The target is a type II toxin-antitoxin system PemK/MazF family toxin from Euryarchaeota.

Target sequence: MPMGRYVSGDVVLASVRIGGTGEWKVRPAVVVTAGENGSLLVCPVSSKPPSDTPSVPLSIDDFARGGLDLFQESYVLTAYPFTVRPAGVVAKKGSLLPETVAAIRGAVPAAHQPRERRSRRRR

Starting minibinder sequence: SVRDLIFELLKILKPFGPSPVKRGPLYVRFRVRGDGIDELRDKLRDFKREVAGDDDFYFDVERDGNSLYVTIFEDADLVEEVLREVRQ

Computed backbone of the complex, before any changes:
């Protein structure tokens, strides 16, 4: 696989493990950040609005480039970020406008986001 | 079940002679072409709506000229097993 670079706002099809112990599957996801170790923090994209958790609605107008085929109204599941490696990305489908990326990042809990802060106790 | 959904999707493609053109462990990509490609896309959109409430099953559709490329993002051995059943 070529050494592609993925940035915040990219919409990809990525390998994820459903349920933590389940089988690998390929699903759409939004890249929220690239961690300093090369890992990507992504949020899955669902066609069903969640009933009890936060999400960010996603429409074709949120894409700066590309989109998902046979697009329907979708929801970025910001409560359930996953970490994936670049090798686990199967395809790039497009990228989102900056304001949409900002809304998504703001909706992901801070505990899940890669951080710039370093633990001084562990040095 | 995911197996039943793969079967239904491949049945939709069957009249258009789907050819597997690429696979990895977690997907099989089919090319279809012929008259009625726009109607096929409409059927695939309807099917995608029917399965959309369940994220256990995913496929995509890309158009390239007079071809549609339909990629089933499931275990490739399972997809090919079901393809053999559809062809019987």
């Amino acid at each position: 696989m070529p050494m592609g670079r993925y940035v915040s706002g990219d919409v990809v099809l990525a390998s994820v493990r459903i349920g933590g112990t389940g089988e690998w599957k390929v699903r759409p996801a939004v890249v929220v950040t690239a961690g300093e170790n090369g890992s990507l923090l992504v949020c899955p994209v669902s066609s069903k609005p969640p009933s009890d958790t936060p999400s960010v609605p996603l429409s074709i107008d949120d894409f700066a480039r590309g989109g998902l085929d046979l697009f329907q109204e979708s929801y970025v599941l910001t409560a359930y970020p996953f970490t994936v490696r670049p090798a686990g990305v199967v395809a790039k489908k497009g990228s989102l406008l900056p304001e949409t990326v900002a809304a998504i990042r703001g909706a992901v809990p801070a505990a899940h986001q890669p951080r710039e802060r370093r633990s001084r106790r562990r040095r | 079940s995911v197996r039943d959904l793969i079967f239904e999707l491949l049945k939709i493609l069957k009249p258009f002679g789907p050819s597997p053109v690429k696979r990895g462990p977690l997907y099989v990509r089919f090319r279809v072409r012929g008259d009625g490609i726009d109607e096929l896309r409409d059927k695939l959109r309807d099917f995608k709506r029917e399965v959309a409430g369940d994220d256990d099953f995913y496929f995509d559709v890309e158009r390239d000229g007079n071809s549609l490329y339909v990629t089933i993002f499931e275990d490739a051995d399972l997809v090919e097993e079901v393809l053999r059943e559809v062809r019987q």

All structures and binding effects here are computed predictions, not measurements.

Q: With V2I, F59R, F73Y and E74Q, is the binder predicted to hold the target as well as the starting design does?

A: No, it is predicted to hold on far less well, and no reliable complex emerges. Binder F73 had rested against target L13 and V26, and binder E74 had formed a salt bridge with target R27, while binder V2 and F59 only grazed the target. Any of the mutations could be responsible. The starting design remains the incumbent.

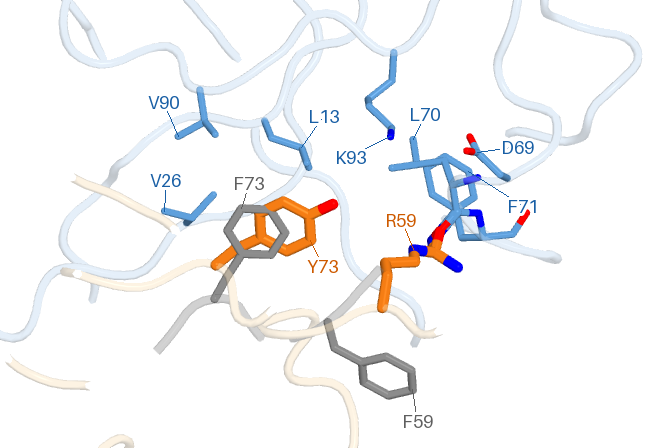
Binder F73Y and F59R are shown with target L13, V26, L70 and V90, with old side chains gray, new ones orange and target residues blue. In every panel, a dashed line is a polar contact in that particular model; the text follows the consensus of the predictions, so the two can differ.

Q: I'm curious whether K48M with F73L leaves the target bound more firmly in the model.

A: Yes, more firmly, as modelled. In the binder's fourth strand, the smaller L73 gives up target L13 but keeps target V26 and the backbone hydrogen bond to target R27. Binder Y27 now reaches target V90, while M48, in the second helix, loses the lysine's contact with target L70. Repacking may explain the gain, though neither mutation is isolated. Both carry forward.

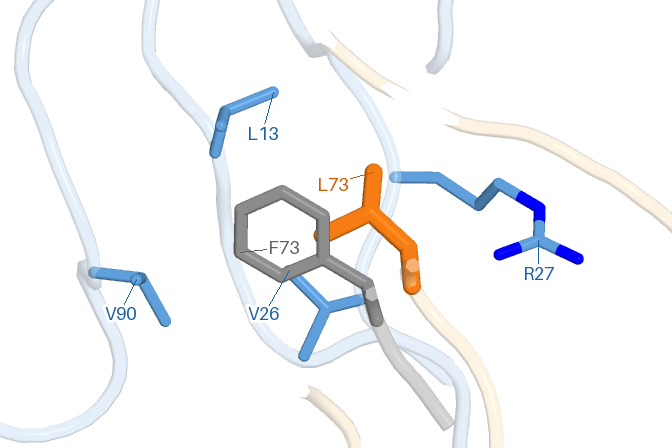
Binder F73L is shown with target L13, V26, R27 and V90.

Q: L5Y, T71S, E74S and V82A: good idea or bad idea for predicted binding?

A: Good idea; predicted affinity rises. None of the new side chains touches the target consistently, and E74S even removes the salt bridge to target R27. Elsewhere, binder M48 settles against target L70, and binder D55 gains backbone hydrogen bonds to target K25 and R27. The benefit may be indirect. This variant becomes the incumbent.

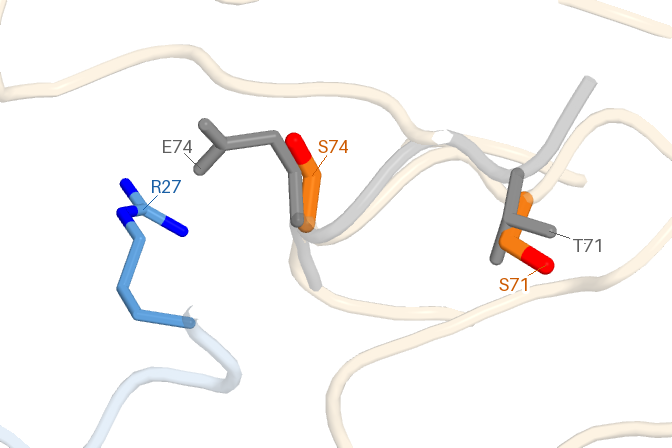
Binder E74S and T71S are shown with target R27.

Q: May I ask whether the E62G variant is expected to bind less or more avidly than the incumbent?

A: About equally avidly, by prediction. Glycine removes a salt bridge from the binder's third strand to target K93. Binder D60 also pairs with that lysine in the starting design, which may make E62 dispensable. The incumbent stays.

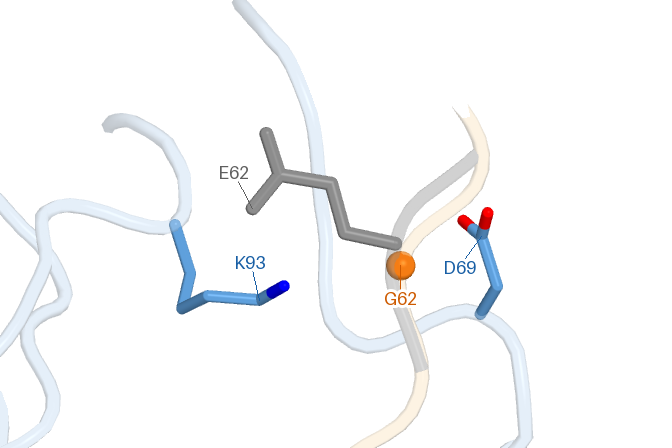
Binder E62G is shown with target D69 and K93.

Q: Is the variant with K22R and Y58F a predicted gain, a loss, or neutral?

A: Neutral. Binder residue 22 only brushes target V90 either way. In the third strand, F58 lies against target R27 and P28 just as tyrosine did, suggesting that the hydroxyl adds little here. Neither mutation is kept.

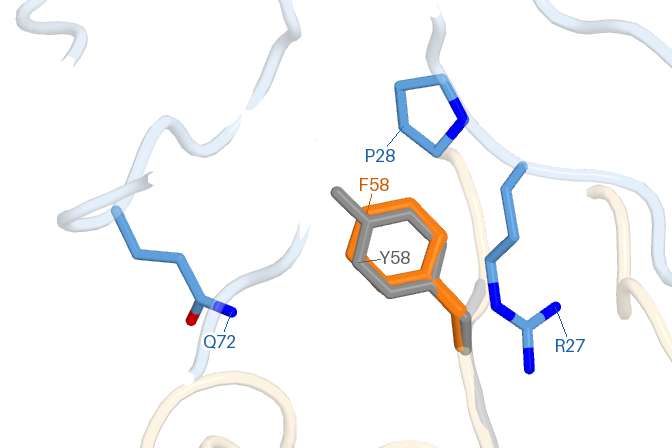
Binder Y58F is shown with target R27, P28 and Q72.

Q: True or false: with Y58W, the binder is predicted to bind less well than the incumbent.

A: False; it is predicted to bind better. Tryptophan keeps target R27 and P28 and extends to target V45, S46 and S47, while binder D55 gains a hydrogen bond to target S46. The larger ring probably covers surface that tyrosine left open. W58 joins the incumbent.

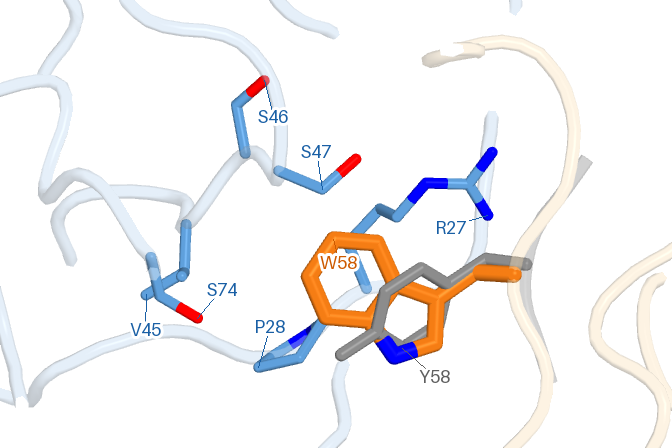
Binder Y58W is shown with target R27, P28, V45, S46 and S47.

Q: With Y27F and L73I, does the modelled binder still hold the target as well as before?

A: No, its predicted hold is far weaker, with no dependable placement on the target. Binder Y27 had leaned on target V90, and binder L73 on target V26. Both mutations look conservative, and this variant cannot separate their effects. They are discarded.

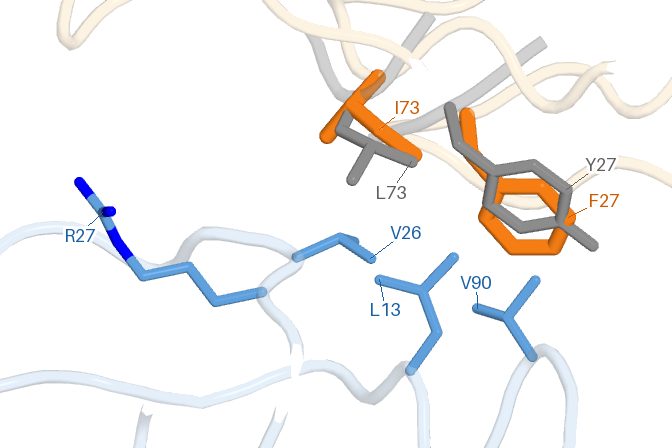
Binder L73I and Y27F are shown with target L13, V26, R27 and V90.

Q: I'd appreciate your insight: do W58Y and V79I give a firmer predicted grip than the incumbent has?

A: No, the predicted grip is less firm. Binder Y58 retains target R27 and P28 but no longer reaches target V45, S46 or S47. Binder residue 79 has no lasting target contact in either form, so the shrunken ring is the likelier cause. The incumbent stands.

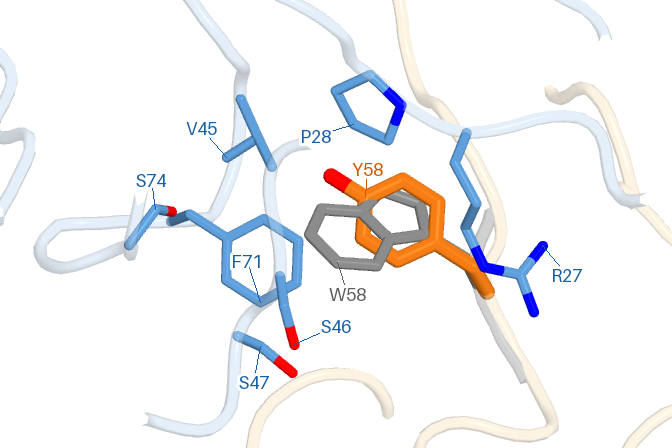
Binder W58Y is shown with target R27, P28, V45, S46 and S47.

Q: How about R41A, M48K, W58Y and S71T: good or bad for computed binding?

A: Bad; computed binding drops sharply. Alanine removes binder R41's salt bridge and hydrogen bond to target D69. Binder residue 48 shifts from target L70 and Q72 to D69 and F71, binder R45 and V61 also lose target L70, and the smaller ring at 58 covers less. A loosened hold on this target loop plausibly contributes, but no mutation can be singled out. None is kept.

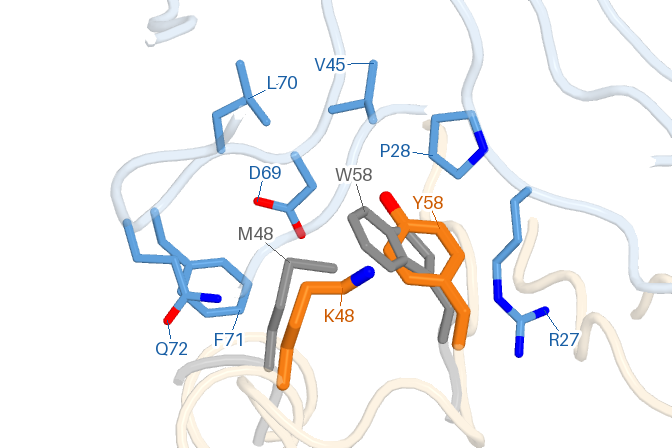
Binder W58Y and M48K are shown with target R27, P28, D69, L70, F71 and Q72.

Q: Could you tell me whether L73I alone is predicted to bind less or more avidly?

A: Much less avidly, and the model finds no convincing complex. Binder L73 had touched target V26 and made a backbone hydrogen bond to target R27. Isoleucine is equally hydrophobic but branches next to the backbone, which may crowd this spot. The mutation is enough to account for the earlier result with Y27F. Leucine stays.

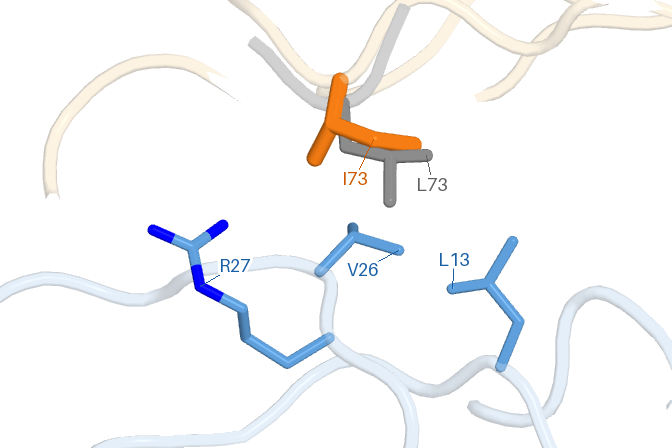
Binder L73I is shown with target L13, V26 and R27.

Q: Label L26Q with I37V as a gain, a loss, or neutral for predicted binding.

A: A predicted loss. Binder L26, in a loop, had nestled against target W24 and K25, whereas glutamine only skims them. A polar amide probably suits the tryptophan ring less than leucine does, although I37V, which makes no regular target contact, could contribute. The incumbent is unchanged.

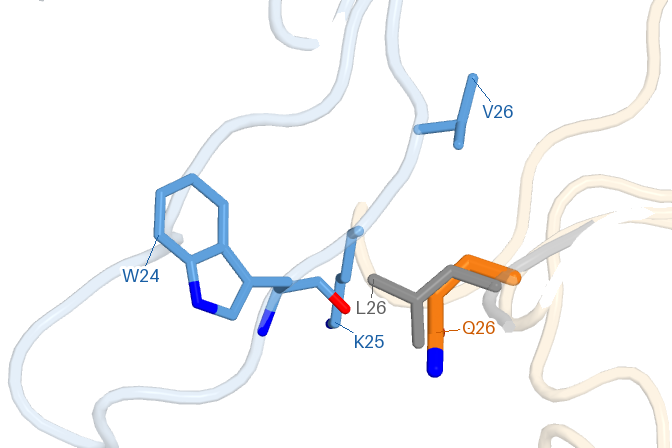
Binder L26Q is shown with target W24, K25 and V26.

Q: True or false: with R41D, R49N, E62A and R63Q, predicted binding falls below the incumbent's.

A: True, it is predicted to bind less well. Binder N49 gains a hydrogen bond to target Q72, but the salt bridges from binder R41 to target D69 and from binder E62 to target K93 disappear. Since E62G was tolerated, suspicion falls mainly on R41D, which replaces the acidic loop's positive partner with another acid. The variant is set aside.

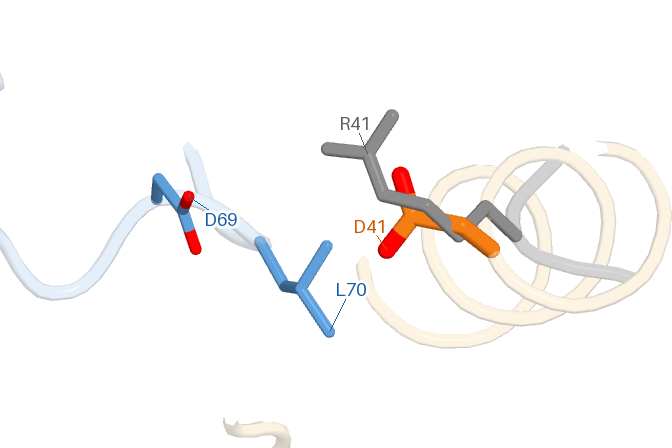
Binder R41D is shown with target D69 and L70.

Q: Is the variant with V61I and L73A expected to hold on as well as the incumbent?

A: No, it is expected to hold on far less well. Binder I61 still meets target L70, and binder A73 still meets target V26, but the backbone hydrogen bond from 73 to target R27 is gone. Binder L26, M48 and W58 also lose some contact. These scattered changes suggest a shifted fit without revealing which mutation causes it. Both are dropped.

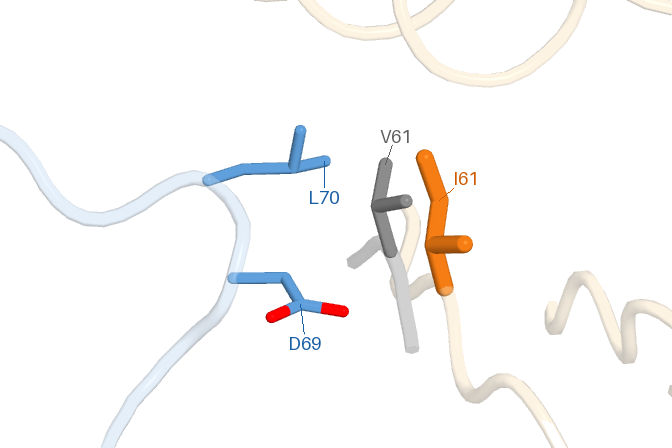
Binder V61I is shown with target D69 and L70.

Q: I wonder whether W58Q leaves the target more firmly bound in the prediction.

A: No, less firmly, as predicted. Binder Q58 reaches only target R27 and P28, and hydrogen bonds from binder G53, D55 and L73 to target S47, S46 and R27, respectively, are lost. A flexible polar side chain seems to support this region less well than a broad ring. Tryptophan remains.

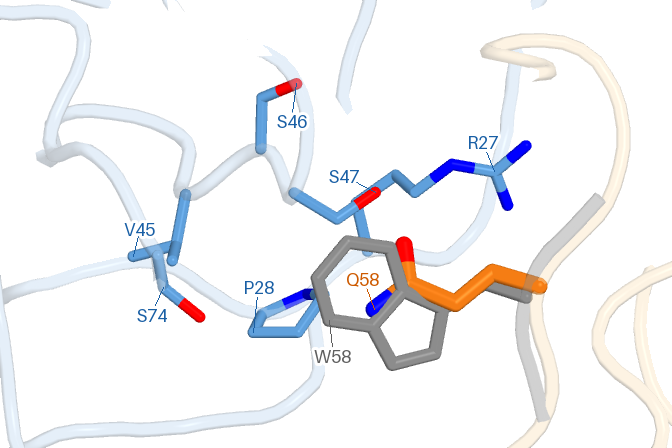
Binder W58Q is shown with target R27, P28, V45, S46 and S47.

Q: And D56E, good idea or bad idea in the model?

A: Neither, really; predicted binding holds steady. The longer acid in this binder loop keeps the salt bridge to target K25, but loses a backbone hydrogen bond to target R27 and approaches the like-charged target E23. Apparently these changes matter little. D56 stays.

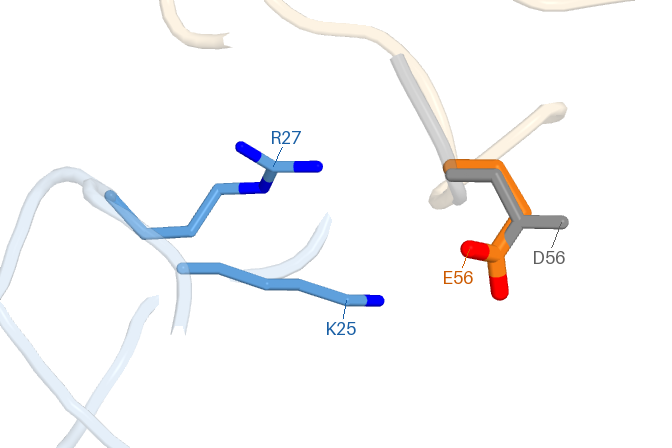
Binder D56E is shown with target K25 and R27.

Q: May I ask whether W58Y with L73A is predicted to bind less or more avidly than the incumbent?

A: More avidly, by prediction. Binder A73 keeps target V26, though not the backbone hydrogen bond to target R27. Binder Y58 trades target V45, S46 and S47 for L13 and F71, binder Y27 gains target V26, and binder K22 hydrogen-bonds to the backbone of target V90. Each mutation appeared earlier in poorer variants, so they may cooperate, with alanine leaving room for the tyrosines to settle onto hydrophobic surface. Both enter the incumbent.

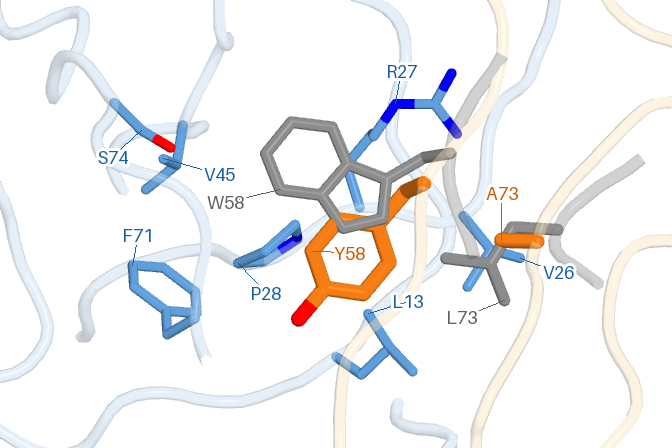
Binder W58Y and L73A are shown with target L13, V26, R27, P28, V45 and F71.

Q: Classify R41Y with V61H as a gain, a loss, or neutral in modelled binding.

A: A large predicted loss. Both new side chains hydrogen-bond to target D69, but binder R41's salt bridge is gone, as are binder V61's backbone hydrogen bonds with target D69 and L70. Binder residues 45, 48 and 61 all lose contact with target L70. The new polar contacts seem a poor exchange, though the blame cannot be divided. The incumbent holds.

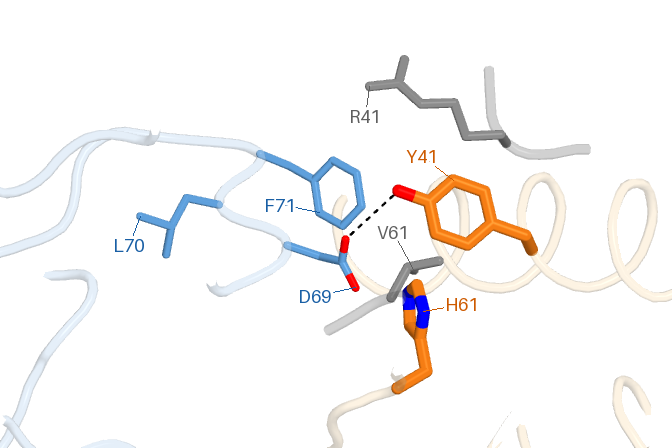
Binder V61H and R41Y are shown with target D69, L70 and F71.

The best design overall carries L5Y, K48M, T71S, F73A, E74S and V82A, with position 58 back at tyrosine. It is predicted to bind far better than the start, through a confidently modelled interface.

Final sequence: SVRDYIFELLKILKPFGPSPVKRGPLYVRFRVRGDGIDELRDKLRDFMREVAGDDDFYFDVERDGNSLYVSIASDADLVEEALREVRQ

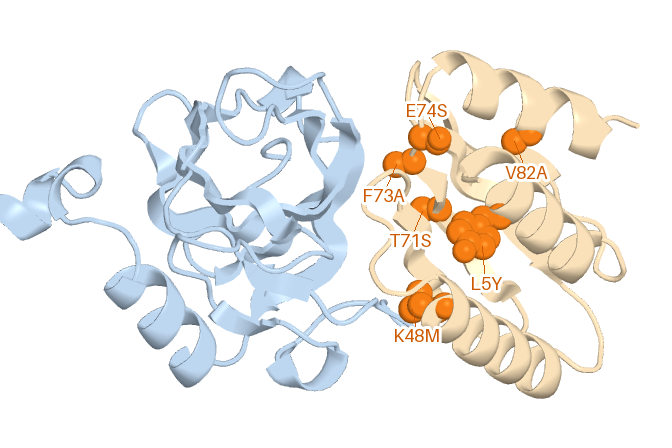
The final complex shows the target in pale blue and the binder in pale orange, with side chains that differ from the start as orange spheres.

The predictions favor a binder that covers two parts of this target. Around target L13, V26, R27 and P28, they favor an aromatic ring at binder 58 matched to the residue at binder 73: tryptophan with leucine or, better, tyrosine with alanine. Binder L26 and Y27 extend the nonpolar cover to target W24 and V90, while binder D55 hydrogen-bonds to target S46 and S47.

At the target loop from G67 to Q72, they favor positively charged binder R41 opposite target D69, with binder R45, M48 and V61 gathered around target L70 and V61 pairing with the loop's backbone. The salt bridges from binder 62 and 74 appear dispensable.

The clearest mutations to avoid are isoleucine at binder 73 and glutamine at 58. Glutamine at 26, larger residues at 61 and removal of the positive charge at 41 also accompany weaker predicted binding, though only ever alongside other mutations.